A binder for this SMI1/KNR4 family protein from Bacillales faced a surface of mixed chemistry. Aliphatic and aromatic side chains lay among acids, bases and hydroxyl groups, spread over helices, strands and loops. Covering the greasy parts of such a site also tends to take water away from their polar neighbours, which then need new partners.

The target sequence was: MRGKKFPRELKQFYNEIGYGFVCKSIESRFNRIMGPGSVLDFINGEDIYLDDIRLDHYTDENELVFYEVSELSCLVMNLDEEDTDGCCPIYYEGDLIANSLEDFLRKMNRNPNYYLKK

The starting nanobody was: EVQLVESGGGVVQPGGSLRLSCAASGSISGFTVMAWYRQAPGKQRELVALIFSSGRTYSADSVKGRFTISRVNAKDTVYLQMNSLRPEDTALYYCYMERGGDSGIGFYWGQGTLVTVSS

Structure prediction before any mutation:
Amino acid sequence: MRGKKFPRELKQFYNEIGYGFVCKSIESRFNRIMGPGSVLDFINGEDIYLDDIRLDHYTDENELVFYEVSELSCLVMNLDEEDTDGCCPIYYEGDLIANSLEDFLRKMNRNPNYYLKK
Amino acid sequence: EVQLVESGGGVVQPGGSLRLSCAASGSISGFTVMAWYRQAPGKQRELVALIFSSGRTYSADSVKGRFTISRVNAKDTVYLQMNSLRPEDTALYYCYMERGGDSGIGFYWGQGTLVTVSS
């Protein structure tokens, strides 16, 4: 890992709940929470992410890509804004969409498309 | 639902310029990302440039500084300004859009417009 550390809430999520696809649509190929191996592979540009075009525009050292939206876009956690409970805010293309992973998951449960522009 | 139609392709000399247009049959105000891809004969389709709904853009290294993607929501149109064209830019250029909706993300492709750069 290039000096990045998993936020405490994300580690807890991996240990207690898991990861995988959050929702499906007939037109979507992704919408998944990346496992810790995939997060590391994305950071390092390895395995299934070798030559992935998203590596070229998700380059901020202060952001952790943890969720694949589509072939072109991801969600990120802002690592500089981790709070004392280990929660990081989540952004979609600069828009704050959740204050924590738990907040994100609750919103996704109500409407899995809540952060998408309409 | 949404149809994308590209135009502006043609034959141009090296060093020349072209402006590609991608017109949508519906509003593009709901898009999350729009992009231009290209495919040269015998090669894989590759990303050329993209624009997010935020206005943030990206261009591939091979075209950086020469190609610029932009949008005009009032015309439901995305443009690719292509300057300093080279023979290796010869390809079929495709418009692509991801659009959010109640059913999730929709993916839309145009049919392509041919750009030929030759002396």
């Amino acid at each position: 890992m290039r000096g990045k550390k998993f936020p405490r809430e994300l580690k807890q999520f991996y240990n207690e709940i898991g990861y995988g696809f959050v929702c499906k649509s007939i037109e979507s190929r992704f919408n998944r929470i990346m496992g810790p191996g995939s997060v590391l592979d994305f950071i390092n540009g390895e395995d299934i992410y070798l030559d992935d075009i998203r590596l070229d525009h998700y380059t901020d050292e202060n952001e952790l890509v943890f969720y694949e939206v589509s072939e072109l876009s991801c969600l990120v956690m802002n690592l500089d804004e981790e709070d004392t409970d280990g929660c990081c805010p989540i952004y979609y293309e600069g828009d704050l969409i959740a204050n924590s992973l738990e907040d994100f998951l609750r919103k996704m449960n109500r409407n899995p498309n809540y952060y998408l522009k309409k | 639902e949404v149809q994308l139609v590209e135009s502006g392709g043609g034959v141009v000399q090296p060093g020349g310029s072209l402006r590609l247009s991608c017109a949508a049959s519906g509003s593009i105000s709901g898009f999350t990302v729009m992009a231009w891809y290209r495919q040269a004969p015998g090669k894989q389709r590759e990303l050329v440039a993209l624009i997010f709904s935020s206005g943030r853009t990206y261009s591939a290294d091979s075209v950086k500084g020469r190609f610029t993607i932009s949008r005009v929501n009032a015309k439901d149109t995305v443009y690719l300004q292509m300057n300093s064209l080279r023979p290796e830019d010869t390809a079929l250029y495709y418009c692509y859009m991801e659009r959010g909706g109640d059913s999730g993300i929709g993916f839309y492709w145009g049919q392509g417009t041919l750009v030929t750069v030759s002396s």

Residues are numbered sequentially along each chain, not by an antibody scheme. All structures and outcomes here were computed, and no affinity was measured. Each design was made by mutating the template, the best binder up to that point, and was compared with it.

## Design 1: positions 32 and 101

Thr32His/Gly101Thr strengthened the modelled interaction. In CDR1, Thr32 had only grazed the target's Tyr92, whereas histidine packed against Tyr92, Leu116 and Lys117 and hydrogen-bonded to the Lys117 backbone. An imidazole offers both a flat face and polar nitrogens, which plausibly suited this patch. Thr101 in CDR3 stayed peripheral, and CDR2 gained packing on the target's His57 and Glu93. Neither mutation was tested alone, and both entered the template.

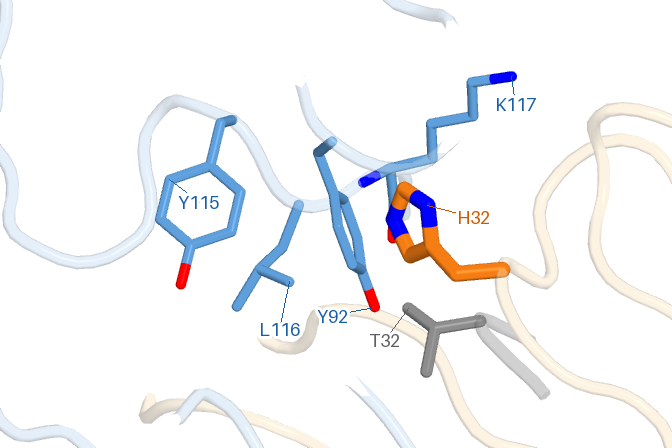
Thr32His is shown with target Tyr92, Tyr115, Leu116 and Lys117, the old side chain in gray, the new in orange and the target's residues in blue. In every panel, a dashed line is a polar contact in that particular model; the text follows the consensus of the predictions, so the two can differ.

## Design 2: position 105

With Ile105Leu, the modelled interaction grew stronger. Isoleucine in CDR3 had packed on the target's Val69 and Leu116, and leucine kept only Leu116. The contacts did not explain the gain, although moving the branch away from the backbone may have eased the loop's fit. Leu105 was carried forward.

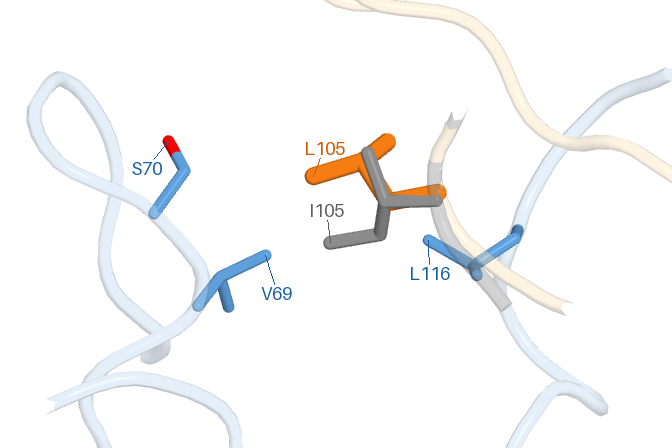
Ile105Leu is shown with target Val69, Ser70 and Leu116.

## Design 3: position 99

Arg99Gly weakened the modelled interaction. The CDR3 arginine had brushed the target's Lys117 and Lys118, while glycine lay loosely by Tyr92 and Leu116. The pose shifted, bringing the binder's framework Tyr37 onto target Glu71 and Leu72, but its His32 lost Lys117 and its Arg56 lost a hydrogen bond to the His57 backbone. In this background the exchange was apparently a poor one, and the template stood.

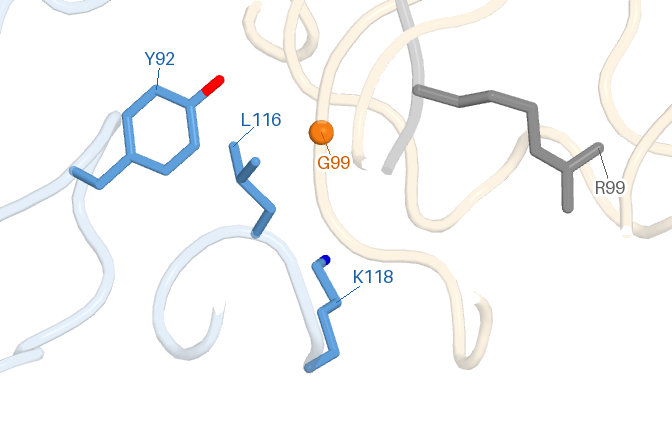
Arg99Gly is shown with target Tyr92, Leu116 and Lys118.

## Design 4: positions 52 and 107

Phe52Tyr/Phe107Val left the modelled interaction much weaker. In CDR2, tyrosine preserved the ring's packing on target His57 and Glu93 and added a hydrogen bond to the Leu72 backbone. In CDR3, Phe107 had skimmed target Ser70, and valine found no steady partner. The binder's Arg56 lost its salt bridge to target Glu93, and its Tyr58 lost a hydrogen bond to Asp56, losses that may have outweighed the new bond. The pair was dropped.

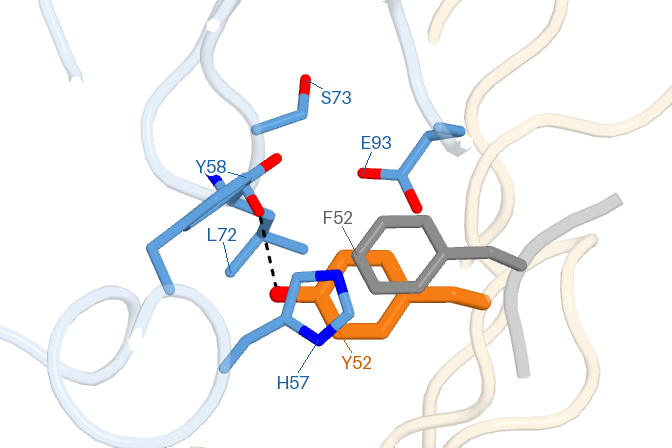
Phe52Tyr is shown with target His57, Tyr58, Leu72, Ser73 and Glu93.

## Design 5: positions 52 and 100

The modelled interaction weakened sharply with Phe52Tyr/Gly100Val. Tyr52 again bonded to the target's Leu72 backbone. Gly100 in CDR3 had made a backbone-to-backbone hydrogen bond with target Lys117, which valine exchanged for packing on Tyr92. The pose moved, and the binder's His32 also let go of Lys117. A branched residue may have disturbed a backbone arrangement that glycine allowed. Neither mutation was retained.

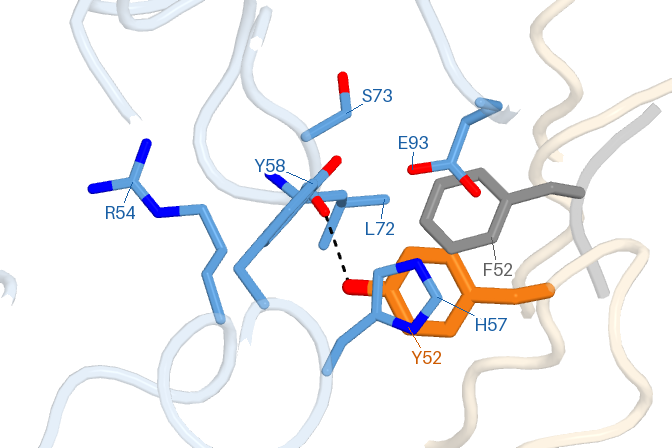
Phe52Tyr is shown with target Arg54, His57, Tyr58, Leu72, Ser73 and Glu93.

## Design 6: positions 99 and 101

Arg99Asp/Thr101Asp greatly weakened the modelled interaction. The original residues had lain loosely against the target's terminal lysines, so acids might have seemed complementary, but the complex could no longer be placed reliably. Two more carboxylates near the binder's Glu98 and Asp102 may have crowded CDR3 with negative charge. The template was kept.

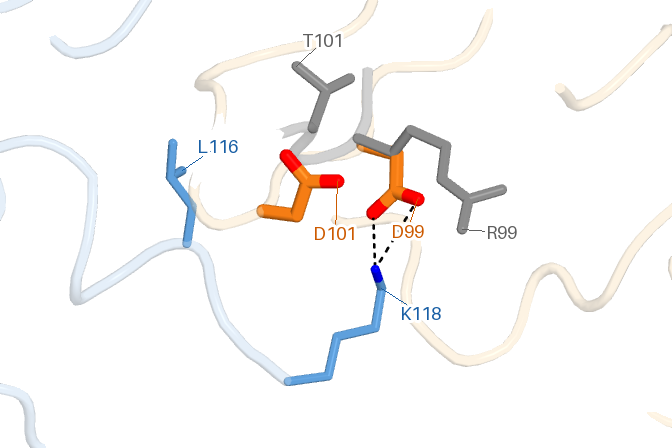
Arg99Asp/Thr101Asp is shown with target Leu116 and Lys118.

## Design 7: positions 96 and 101

A much weaker modelled interaction followed Tyr96His/Thr101Val. Tyr96, at the base of CDR3, had packed on target Leu72, which the smaller, more polar histidine hardly reached. Position 101 went from grazing target Lys118 to a backbone hydrogen bond with Asn113. Poorer cover for the leucine was a likely cost, though it was not isolated, and the pair was set aside.

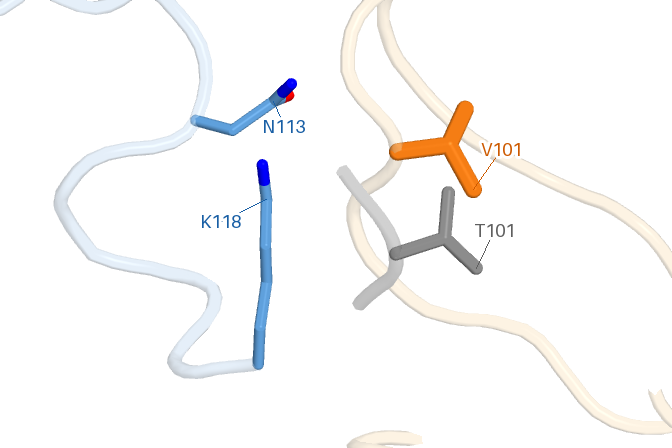
Thr101Val is shown with target Asn113 and Lys118.

## Design 8: position 53

Ser53Thr made the modelled interaction weaker. Both CDR2 residues had only marginal contact with target Lys117, so the contacts gave no reason for the effect of the added methyl group. Serine stayed.

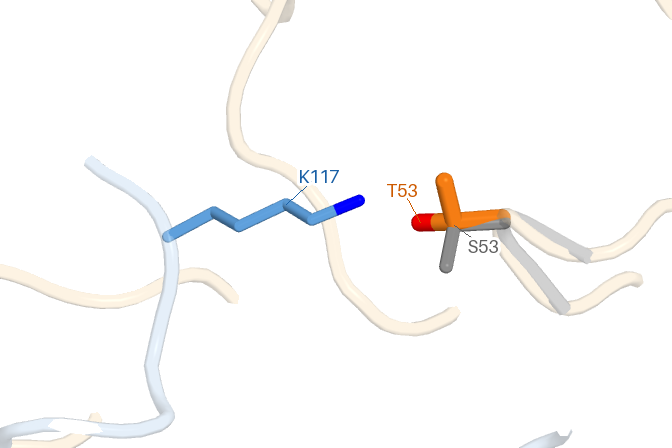
Ser53Thr is shown with target Lys117.

## Design 9: positions 30, 52, 99 and 107

Under Gly30Asp/Phe52Tyr/Arg99Gly/Phe107Val, the modelled interaction became stronger. Position 30 in CDR1 stayed at the margin near target Lys118, and Gly99 lightly touched Leu116. Tyr52 made its bond to the target's Leu72 backbone, and Val107 now packed on Arg29, where phenylalanine had only brushed Ser70. In a shifted pose, the binder's His32 gave up Lys117, packed on Glu93 and Lys118, and hydrogen-bonded to Asp95, while its Leu50 left Leu72.

Three of these mutations had appeared in weaker designs, so their value seemed to depend on context. Asp30 may have supplied a favorable charge near the lysines, but no variant isolated it. All four entered the template.

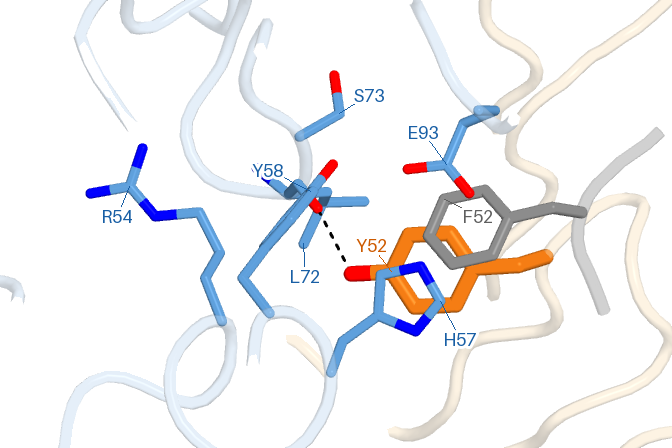
Phe52Tyr is shown with target Arg54, His57, Tyr58, Leu72, Ser73 and Glu93.

## Design 10: positions 54, 99, 101 and 102

Ser54Asn/Gly99Pro/Thr101Phe/Asp102Ser weakened the modelled interaction considerably. Asn54 and Pro99 made only glancing contacts. Phe101, unlike threonine, packed on target Asn113, Tyr115 and Leu116, with backbone bonds to Lys117 and Lys118. However, Ser102 lost the aspartate's packing on target Tyr114 and Lys117 and its backbone bond to Asn111. The framework salt bridge from Arg45 to target Glu27 also disappeared. The new aromatic contacts apparently did not compensate, and the template remained.

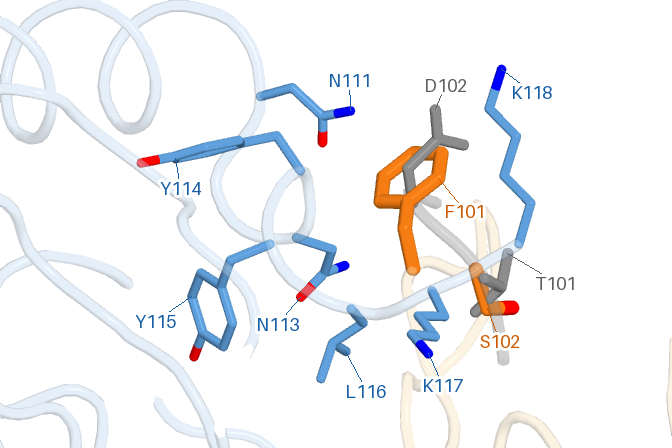
Thr101Phe/Asp102Ser is shown with target Asn111 and the stretch from Asn113 to Lys118.

## Design 11: position 101

On its own, Thr101Leu gave a weaker modelled interaction. Threonine had skirted target Asn113, Leu116 and Lys117, and leucine merely skirted the last two, while the binder's Tyr96 lost its packing on Ser28. The larger hydrophobic group seemed to earn nothing at this edge, and threonine was retained.

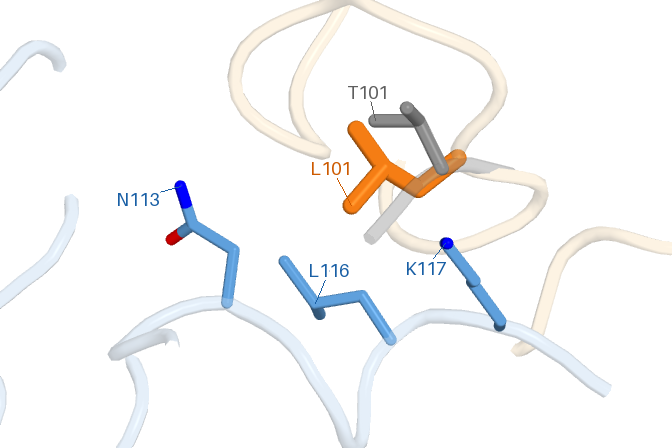
Thr101Leu is shown with target Asn113, Leu116 and Lys117.

## Design 12: positions 29 and 98

Ser29Asp/Glu98Asp produced a far weaker modelled interaction. In the template, Ser29 of CDR1 had a backbone hydrogen bond to target Lys118, and Glu98 of CDR3 bonded to Ser70, Ser73 and Tyr92. The variant had no dependable pose. Aspartate, shorter by a methylene, may have fallen short of that hydroxyl cluster, although Asp29 could also have contributed. Both were discarded.

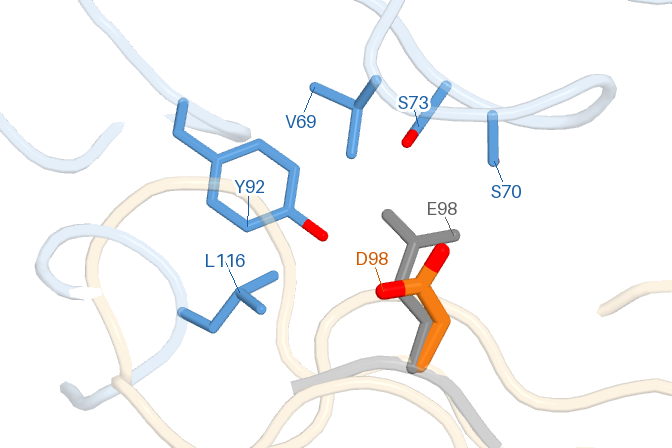
Glu98Asp, with the variant laid onto the earlier design's pose, is shown with target Val69, Ser70, Ser73, Tyr92 and Leu116.

## Design 13: positions 52 and 58

The modelled interaction became far weaker with Tyr52Ser/Tyr58Asp. These CDR2 rings had flanked target His57, with Tyr52 also engaging Glu93 and Leu72, and Tyr58 engaging Ile53 and Asp56. Ser52 managed only a hydrogen bond to Glu93, and Asp58 lay against Asp56, a like charge. The pose shifted, and the binder's His32 and Tyr37 lost their bonds to target Asp95 and Glu71. Losing the aromatic cover probably loosened the wider interface. The tyrosines stayed.

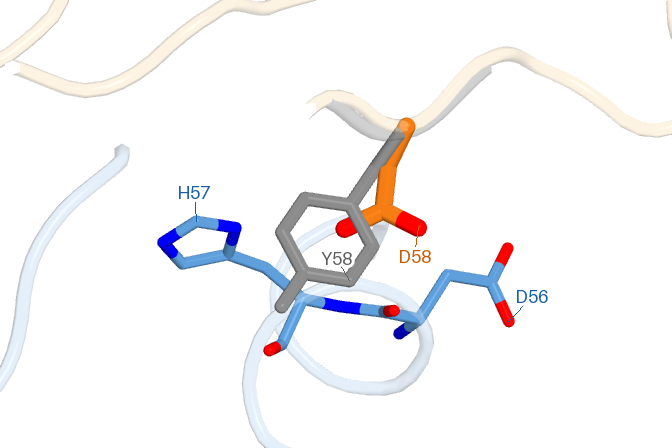
Tyr58Asp, with the old binder laid onto the new pose, is shown with target Asp56 and His57.

## Design 14: position 96

Tyr96Asn markedly weakened the modelled interaction. Tyrosine had packed on target Ser28 and Leu72, and with asparagine no trustworthy arrangement emerged. This isolated mutation suggested, in keeping with the histidine variant, that a small polar group could not replace the broad ring. Tyr96 was kept.

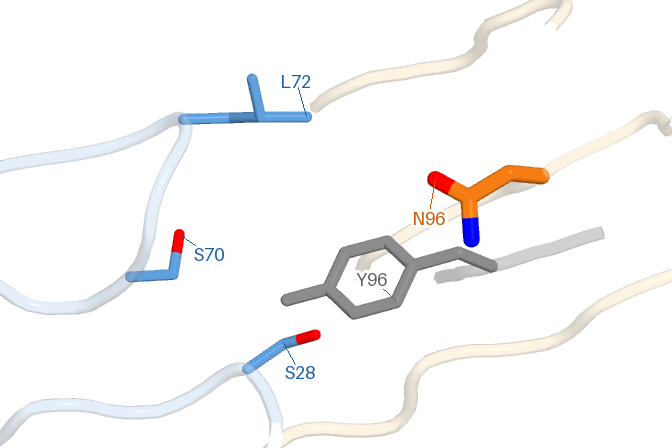
Tyr96Asn is shown with target Ser28, Ser70 and Leu72.

## Design 15: positions 50 and 99

For Leu50Phe/Gly99Val, the modelled interaction was much weaker. Leu50 in CDR2 had packed on target Ile53, and Gly99 had lain close to Leu116. The variant's placement was too uncertain to assign contacts. Added bulk at either position might have obstructed the fit, and neither mutation was adopted.

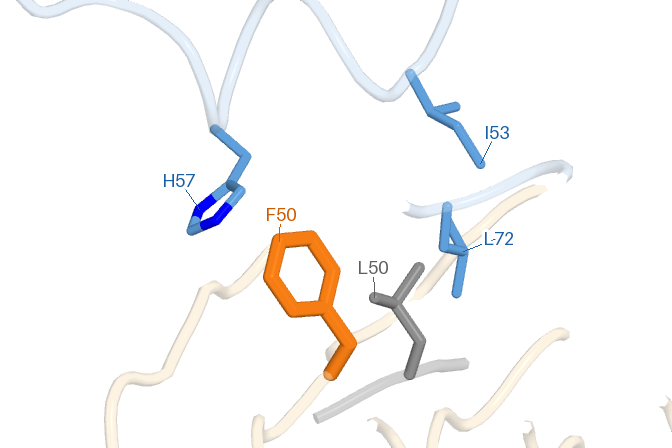
Leu50Phe is shown with target Ile53, His57 and Leu72.

## Design 16: positions 33 and 96

Val33Leu/Tyr96Lys weakened the modelled interaction severely. Val33 in CDR1 and Tyr96 had both packed on target Leu72, and no convincing pose survived their replacement. Lysine presumably brought a charge to a hydrophobic contact, while the longer leucine may have crowded it. The template was unchanged.

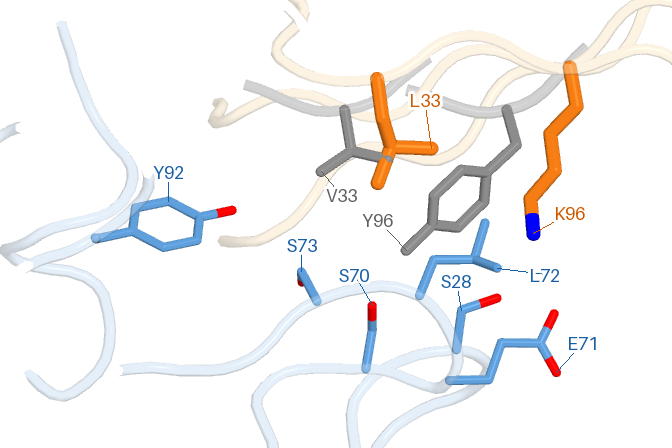
Val33Leu/Tyr96Lys is shown with target Ser28, Ser70, Glu71, Leu72, Ser73 and Tyr92.

## What the site favored

Design 9 was the best overall, carrying Gly30Asp/Thr32His/Phe52Tyr/Arg99Gly/Gly101Thr/Ile105Leu/Phe107Val. Its modelled interaction was far stronger than the starting nanobody's, although its interface was predicted with only moderate confidence.

Its sequence was: EVQLVESGGGVVQPGGSLRLSCAASGSISDFHVMAWYRQAPGKQRELVALIYSSGRTYSADSVKGRFTISRVNAKDTVYLQMNSLRPEDTALYYCYMEGGTDSGLGVYWGQGTLVTVSS

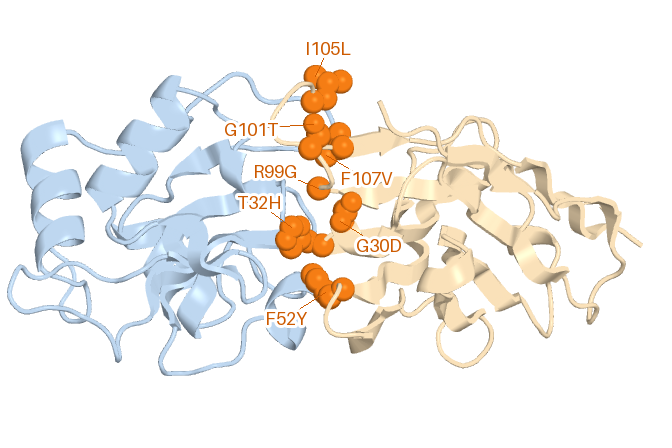
The whole final complex is shown with the target in pale blue, the binder in pale orange and the side chains that differ from the start as orange spheres.

The predictions favored enclosing the target's Leu72 with the binder's Val33, Tyr37, Leu47 and Tyr96, with the clearest evidence for a large aromatic ring at 96. They also favored aromatic residues at binder positions 52 and 58 around target His57, and aliphatic Leu47 and Leu50 against Ile53. In the preferred polar arrangement, the binder's Glu98 reached the hydroxyls of target Ser70, Ser73 and Tyr92, its His32 lay on Tyr92 and bonded to Asp95, and its Arg45 paired with Glu27. In CDR3, Gly100 and Asp102 engaged the target's C-terminal stretch, and leucine was preferred to isoleucine at 105.

The predictions disfavored smaller or charged replacements at 96, leucine at 101 and threonine at 53. On the less certain evidence of combined mutations, they also argued against shortening Glu98, removing the CDR2 rings, adding acids at 99 and 101, and adding bulk at 33, 50 or 100. Tyr52, Gly99 and Val107 were favored only together and alongside Asp30, so they were best regarded as a set.